# Minibinder substitutions against a protochlorophyllide reductase protein

The target is the light-independent protochlorophyllide reductase iron-sulfur ATP-binding protein.

Target sequence: MLSLVIAVYGKGGIGKSTTSANLSAALSMQGAKVLQIGCDPKHDSTFPLTGTLQNTVIDLLDEVDFHHEELEPEDVIRTGFHGVDTLESGGPPAGSGCGGYVVGETVKLLQQFGLYDKYDVIVFDVLGDVVCGGFSAPLNHADLALIVACNDFDSIFAANRLCLAISQKSARYKVRLAGIIANRVDHEYGGGTALLEKFAAEVGTSVVAEIPYHDLIRRSRLAGRTLWQMDDPEQAVCTRPFEELARHLLSTPATSVPEPYNDRVIFESIGGWR

Starting binder sequence: SMEAAQEEVRAMVRELLRQVDAMYARNGGDSEESRRQDMEMFQAFLDSLNPEQYAAFEELFFAVILGN

Here is the predicted structure of the unmutated complex.
């Protein structure tokens, strides 16, 4: 049995971990056996699924002086909402340069434990505003990449850099871009998805989900719960996009190799280089 | 005014590009480290803009992308 491997990228602060956790929950509720892997130094990717912060791979490896053979799956995996298994990579101390090697060590343990054979879906929740070394490692194993973005310039600038990384990996690996998850969508005051749709068309992808700007999503994150665990009359407004996205991803979604714009050329045009 | 802010931003972009080119020269050309520093320099530039400069840059950026 081959797992569907999904890598979810997004700029820090974009709501990626909440989005990934609720996507994993939705996938599980549709019958998939799911593992979510946090690849963010803050190690809070899995909190909405478990309600707790859990031990990280890097901390456990440090305890055994990097003797990988001394770790077992039960040391690093915790089960959360609806049977979703979870794992956190952790990160090195702040200021140590690129911490992506921790993600690389996590991927080695997944292979060592044979976890790619034990799940229907594996979701990597990856810090996306750092494109160095090991943070790109999940793309070596992924079938699908997704980019979480908001409808603003800062998010689109970061998304373009992620498209470049995905394009480069697609030349050597199976990964393809499945689309953009638009987060904090506000059609009344935030311009909806207009900028994201223009960007998606420019780089050869599409917006495949719209997650509303909604207080329930914020409250669920603070409570360490998925949206389905929130008893609220507006629950369905918030859960439906995740249910639809999960169904879409399980149904052989359309994919592409993105064609990112060259931001250096755009900056040269702005400066009127001469 | 918006025109004044745009002219200021254009000058700032030209200086940024000179600094990026100097960084590549110091590093001996294109490399993984040079590309990392490149990304950091562009991000630091964007983070340094005040609200008026940011609005001006955003307008220029989308004008270029949309072919205006």
């Amino acid at each position: 049995m081959l797992s569907l491997v999904i890598a979810v990228y997004g700029k820090g602060g974009i709501g990626k971990s909440t989005t990934s956790a609720n996507l994993s929950a939705a996938l599980s509720m549709q019958g998939a056996k799911v593992l979510q892997i946090g690849c963010d130094p803050k190690h809070d990717s899995t909190f909405p699924l478990t309600g707790t912060l859990q031990n990280t791979v890097i901390d456990l490896l440090d305890e055994v002086d990097f003797h990988h053979e001394e770790l077992e799956p039960e040391d690093v995996i915790r089960t959360g909402f609806h049977g979703v298994d979870t794992l956190e990579s952790g990160g090195p101390p702040a200021g140590s340069g690129c911490g992506g090697y921790v993600v690389g060590e996590t991927v080695k343990l997944l292979q060592q434990f044979g976890l790619y054979d034990k799940y229907d879906v594996i979701v990597f929740d990856v810090l996306g505003d750092v494109v160095c070394g090991g943070f790109s490692a999940p793309l070596n194993h992924a079938d699908l990449a997704l980019i979480v973005a908001c409808n603003d310039f800062d998010s689109i600038f970061a998304a373009n850099r992620l498209c470049l990384a995905i394009s480069q990996k697609s030349a050597r690996y199976k990964v393809r871009l499945a689309g953009i998850i638009a987060n904090r969508v506000d059609h009344e005051y935030g311009g909806g998805t207009a900028l994201l749709e223009k960007f998606a068309a420019e780089v050869g992808t599409s917006v495949v989900a719209e997650i509303p700007y909604h207080d329930l999503i914020r409250r669920s994150r603070l409570a360490g719960r998925t949206l389905w665990q929130m008893d609220d009359p507006e629950q369905a407004v918030c859960t439906r996009p995740f249910e639809e996205l999960a169904r879409h991803l399980l149904s052989t979604p359309a994919t592409s190799v993105p064609e990112p714009y060259n931001d250096r050329v755009i900056f040269e045009s702005i400066g009127g280089w001469r | 005014s918006m025109e004044a802010a745009q002219e200021e931003v254009r000058a700032m972009v030209r200086e940024l590009l000179r600094q990026v080119d100097a960084m590549y020269a110091r590093n001996g050309g294109d490399s993984e480290e040079s590309r990392r520093q490149d990304m950091e320099m562009f991000q630091a530039f964007l983070d340094s803009l005040n609200p008026e400069q940011y609005a001006a840059f955003e307008e220029l950026f989308f004008a270029v992308i949309l072919g205006n």

The structures and binding outcomes here are all predictions, with no experimental measurements behind them.

## 1. D38N+F62A

Hypothetically, would D38N+F62A make this binder worse or better at binding the target?

Worse, by prediction. On helix 2, binder D38 forms a salt bridge with target R161, whereas neutral N38 finds no steady partner. On helix 3, shrinking binder F62 to alanine keeps target F153 in reach but loses target L195. The pose also shifts, and neither substitution can be blamed alone. The starting binder remains the parent sequence.

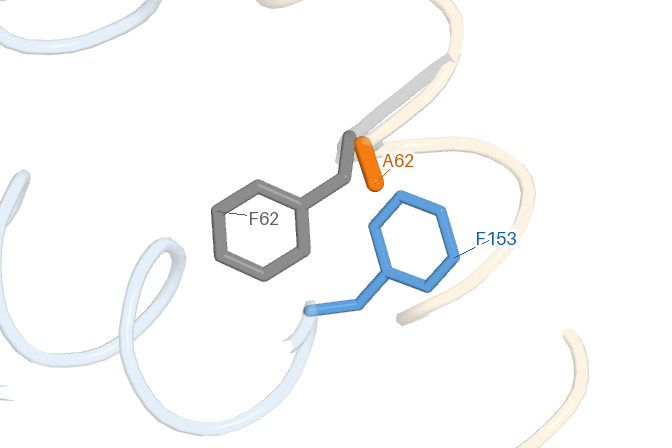
F62A beside target F153, with the old binder overlaid on the new pose, the old side chain gray, the new one orange and target residues blue. The close-ups each come from a single predicted structure, whose polar contacts are dashed; only those that persist from model to model count as bonds in the text.

## 2. Y54R

What's Y54R likely to do to binding?

Likely enhance it, the prediction says. Binder Y54, on helix 3, rests against target F153 and D154. Arginine keeps the contact with the ring and forms a salt bridge with the aspartate, so matching that negative charge probably explains the gain. This candidate becomes the parent sequence.

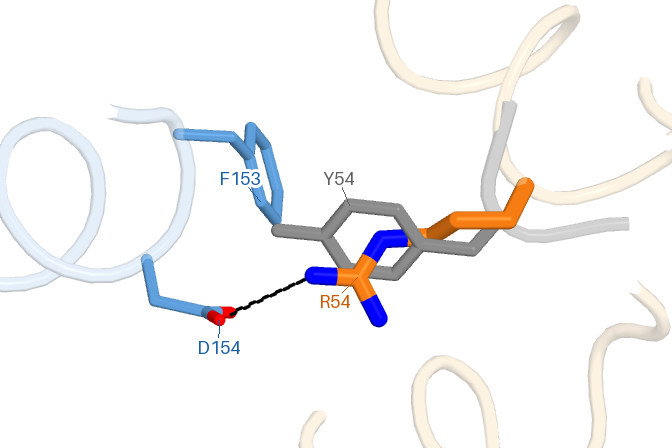
Y54R with target F153 and D154.

## 3. D38E+L46I

What's the likely effect of D38E+L46I?

A predicted gain in binding. Both positions lie on helix 2. Binder D38 has no steady contact in the current parent, and E38 only grazes target R264. Binder I46 keeps leucine's contacts with target F153 and F157 and adds target F267. Nearby, binder R36 now meets target V131, and the backbone of binder M39 hydrogen-bonds to target R161. A better fit against the aromatic rings is plausible, but neither substitution is tested alone. Both join Y54R in the parent sequence.

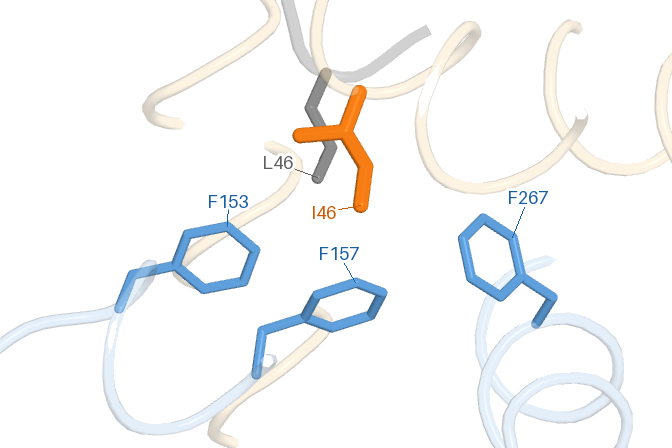
L46I with target F153, F157 and F267.

## 4. F62V

Would F62V leave the binder holding the target any differently from the parent sequence?

Yes, far more weakly, as modelled. Binder F62 spans a hydrophobic patch of target F153, I156 and L195, of which valine reaches only L195. Being nonpolar is apparently not enough without the reach of the ring. The parent keeps F62.

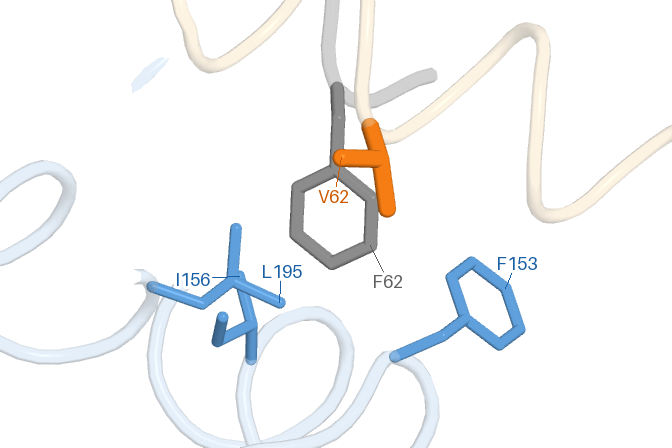
F62V with target F153, I156 and L195.

## 5. R36E+R54Y

Does the R36E+R54Y candidate show enhanced affinity over the parent sequence?

No, predicted affinity is diminished. Binder R36, on helix 2, lies against target V131 and hydrogen-bonds to its backbone, while E36 makes no lasting contact. Tyrosine at binder position 54 still meets target F153, but trades the salt bridge to target D154 for a hydrogen bond. Candidate 2 suggests that this reversal contributes, though the share due to R36E is unknown. Neither is kept.

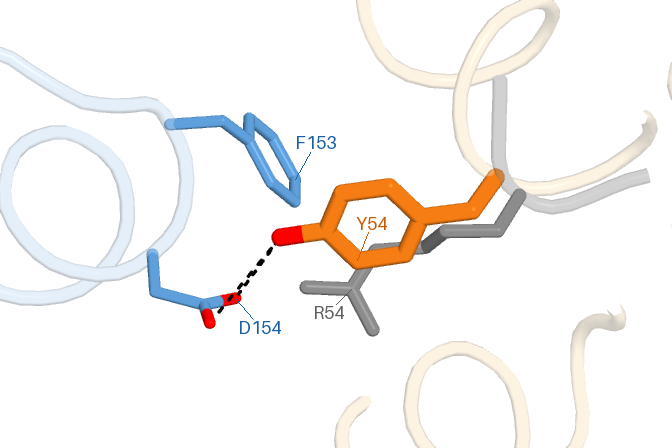
R54Y with target F153 and D154.

## 6. F57L

Would F57L, hypothetically, make for a worse binder or a better one?

A worse one, as computed. Binder F57, on helix 3, nestles against target F153, F267 and I270. Leucine only brushes target F153 and I270, probably because it is too small to fill the space the ring occupies. F57 stays.

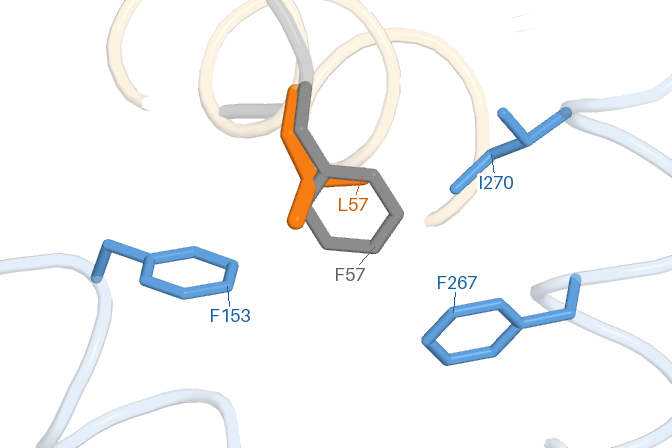
F57L with target F153, F267 and I270.

## 7. L60A+F62V

What's L60A+F62V likely to do to binding?

It is predicted to diminish it greatly. On helix 3, binder A60 still touches target I270, as leucine does, while binder V62 again loses target F153 and I156. The hydrogen bond from binder R10 to the backbone of target I270 also disappears. F62V alone causes a large loss, so this result says little about L60A. The parent sequence is unchanged.

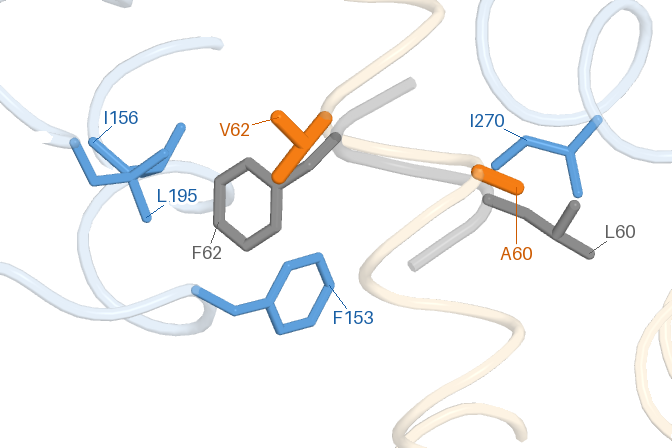
L60A+F62V with target F153, I156, L195 and I270.

## 8. V13Q+F61R

What effect is V13Q+F61R likely to have?

A large loss in predicted binding. In the parent, binder V13 on helix 1 meets target F267, I270 and G271, and binder F61 on helix 3 meets target F153, F157 and I266. The candidate cannot be placed reliably on the target, so its contacts are unknown. Polar and charged groups probably suit these greasy surfaces poorly, but their effects cannot be separated here. Both are dropped.

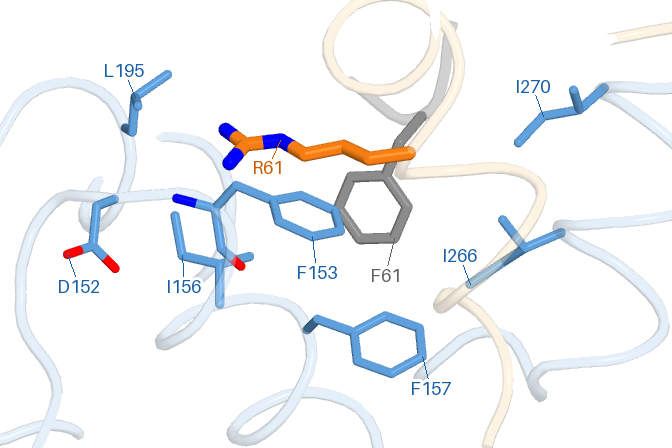
F61R, with the candidate overlaid on the parent's pose, among target D152, F153, I156, F157, L195, I266 and I270.

## 9. L17N

With L17N, would the binder bind any differently from the parent sequence?

No, essentially no differently, by prediction. Binder L17, on helix 1, lies along target R264, F267 and E268. Asparagine stays against target E268 and hydrogen-bonds to the backbone of target F267, which may offset the lost packing. The parent retains L17.

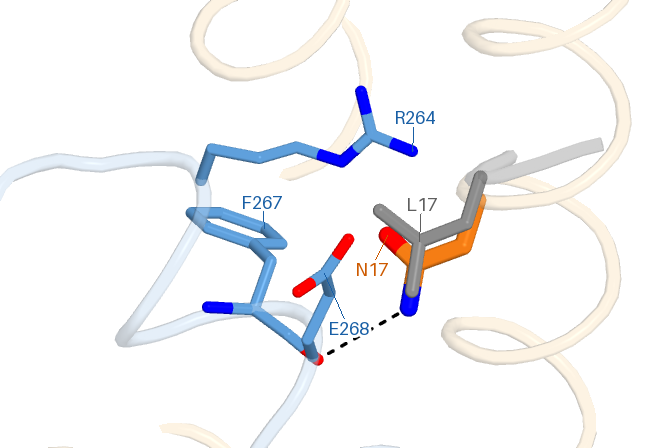
L17N with target R264, F267 and E268.

## 10. R36N+L60V

Does R36N+L60V enhance affinity over the parent sequence?

No, computed affinity falls. Binder N36 still touches target V131 but lacks arginine's hydrogen bond to its backbone. Binder V60 keeps the contact with target I270, using a smaller side chain. The missing bond may matter, as may the reduced bulk, and the pair does not distinguish them. Neither is carried forward.

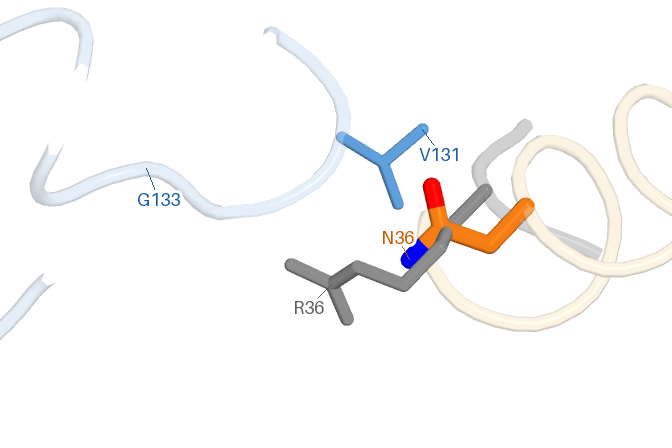
R36N with target V131 and G133.

## 11. E38L+F61R

Hypothetically, would binding be worse or better with E38L+F61R?

Far worse, as modelled. Binder L38 only skims target R264, just as glutamate does. Binder R61 stays against target F157 and I266 but loses target F153, and it brings a charge into a hydrophobic patch. That makes F61R the likelier cause, although it is not isolated. The parent sequence stands.

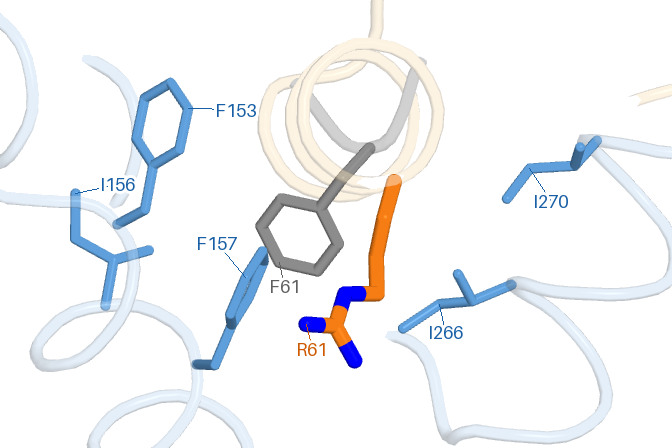
F61R with target F153, I156, F157, I266 and I270.

## 12. F61S

What's F61S likely to do to binding?

It is expected to diminish it sharply. Small, polar serine keeps target F153 but loses the ring's contacts with target F157 and I266. Elsewhere, binder E58 comes close to the like-charged target D154. With no other substitution present, this shows that binder position 61 matters in itself, probably because phenylalanine fills the hydrophobic space. F61 stays.

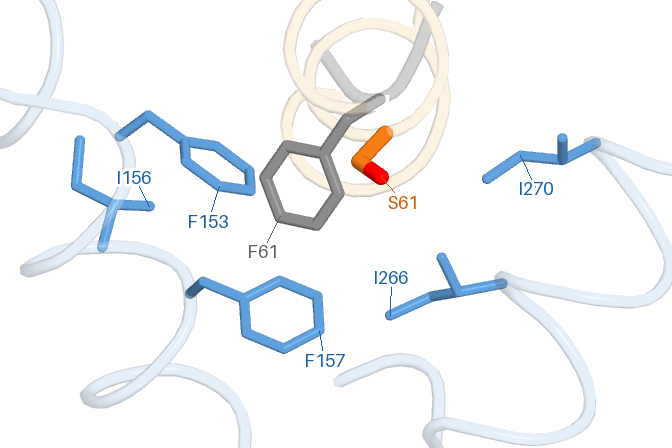
F61S with target F153, I156, F157, I266 and I270.

## 13. R10F+F57L

What's the likely effect of R10F+F57L?

A predicted loss in binding. On helix 1, binder R10 hydrogen-bonds to the backbone of target I270, whereas F10 leans on target W273 instead. Binder L57 makes only glancing contact with target F153, F267 and I270. F57L is unfavorable alone, and the new aromatic contact does not restore the parent's standing. The effect of R10F by itself is unknown, and neither is kept.

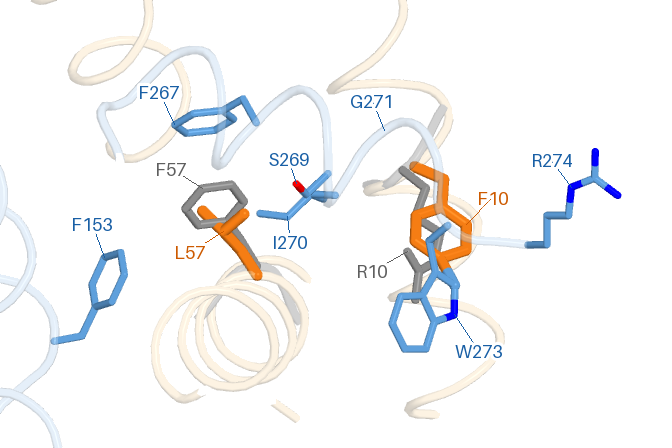
R10F+F57L with target F153, F267, S269, I270, G271, W273 and R274.

## 14. F42V

Would F42V leave the binder binding any differently from the parent sequence?

Yes, more weakly, according to the prediction. Binder F42, on helix 2, lies against target D263, R264 and F267. Valine keeps target F267 and picks up F157 but loses the others, and binder M39 and I46 also give up contacts. The large ring may help seat this whole stretch of helix. The parent keeps F42.

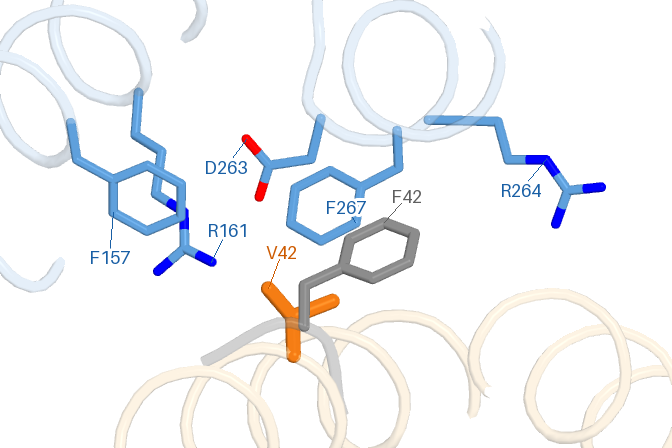
F42V with target F157, R161, D263, R264 and F267.

## 15. L60M+F61M

Does the L60M+F61M candidate show higher affinity than the parent sequence?

No, modelled affinity is much lower. Binder M60 preserves the contact with target I270, but binder M61, like serine, keeps only target F153 and loses F157 and I266. This suggests that a flexible nonpolar chain cannot stand in for the ring, though L60M may contribute. Both are set aside.

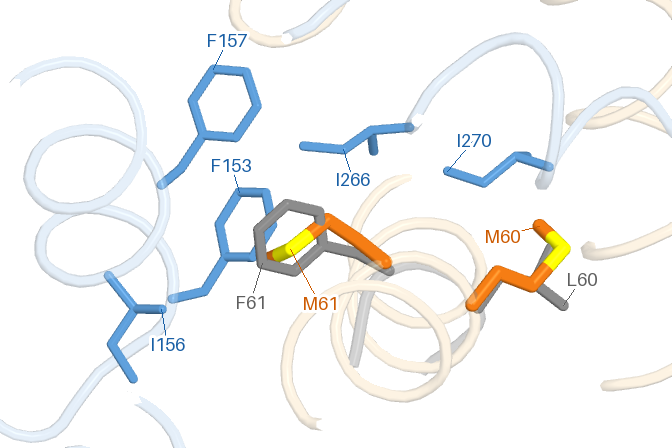
L60M+F61M with target F153, I156, F157, I266 and I270.

## 16. I65L

Hypothetically, would I65L make binding worse or better?

Worse, by prediction. Binder I65, on helix 3, touches target F199 and I266. Leucine loses target I266, and neighboring binder L66 loses target F199. The two side chains are the same size, so the position of the branch probably matters. I65 stays.

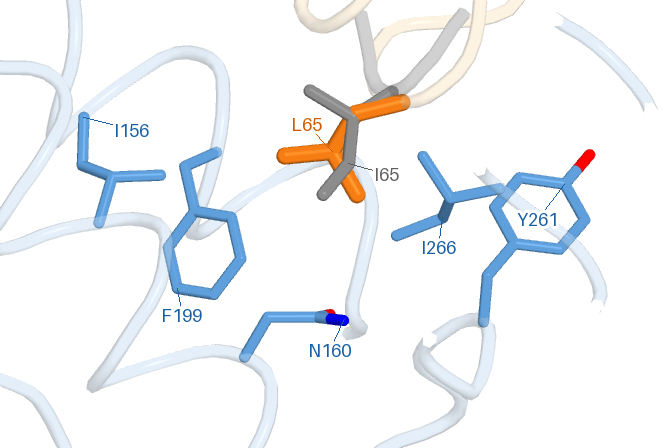
I65L with target I156, N160, F199, Y261 and I266.

## 17. R35E+L66F

What's R35E+L66F likely to do to binding?

Likely nothing, as computed. Binder position 35, on helix 2, has no steady target contact with either charge. On helix 3, binder F66 keeps leucine's contacts with target K198 and F199 and adds E202, without evident benefit to the pair. The parent sequence is retained.

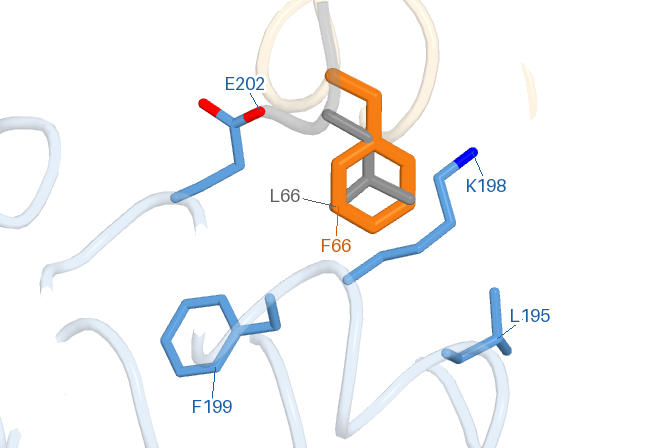
L66F with target L195, K198, F199 and E202.

## What the predictions favor

The best design overall is candidate 3, which carries D38E+L46I+Y54R. Its predicted binding is far better than that of the starting binder, and its interface is modelled with confidence.

Final binder sequence: SMEAAQEEVRAMVRELLRQVDAMYARNGGDSEESRRQEMEMFQAFIDSLNPEQRAAFEELFFAVILGN

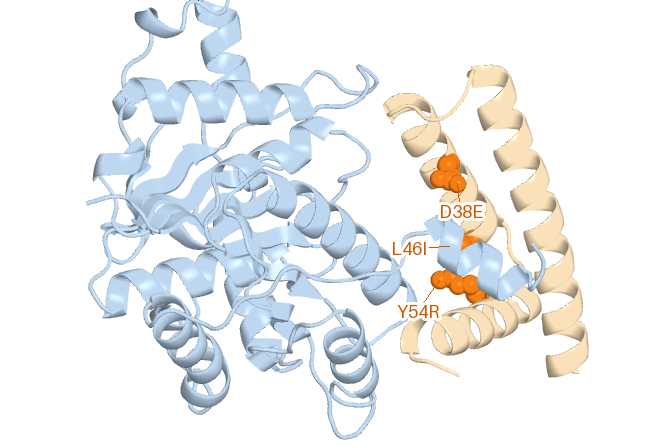
The whole final complex, with the target pale blue, the binder pale orange and the side chains that differ from the start as orange spheres.

The predictions favor a binder that covers the hydrophobic surface around target F153, F157, I266, F267 and I270 with large, well-fitted side chains. Phenylalanines at binder positions 61 and 62 matter most among those tested, followed by those at 42 and 57. Isoleucine is preferred to leucine at binder position 65, and binder I46 is favored together with E38.

Around that core, the predictions favor arginine at binder position 54, paired with target D154. Binder R36 may also help through the backbone of target V131, though it is only ever changed alongside another residue. Binder position 17 tolerates asparagine, and R35E+L66F is tolerated as a pair.

The changes to avoid, on these predictions, are shrinking the binder's core rings, swapping them for polar, charged or flexible side chains, and giving up the salt bridge to target D154.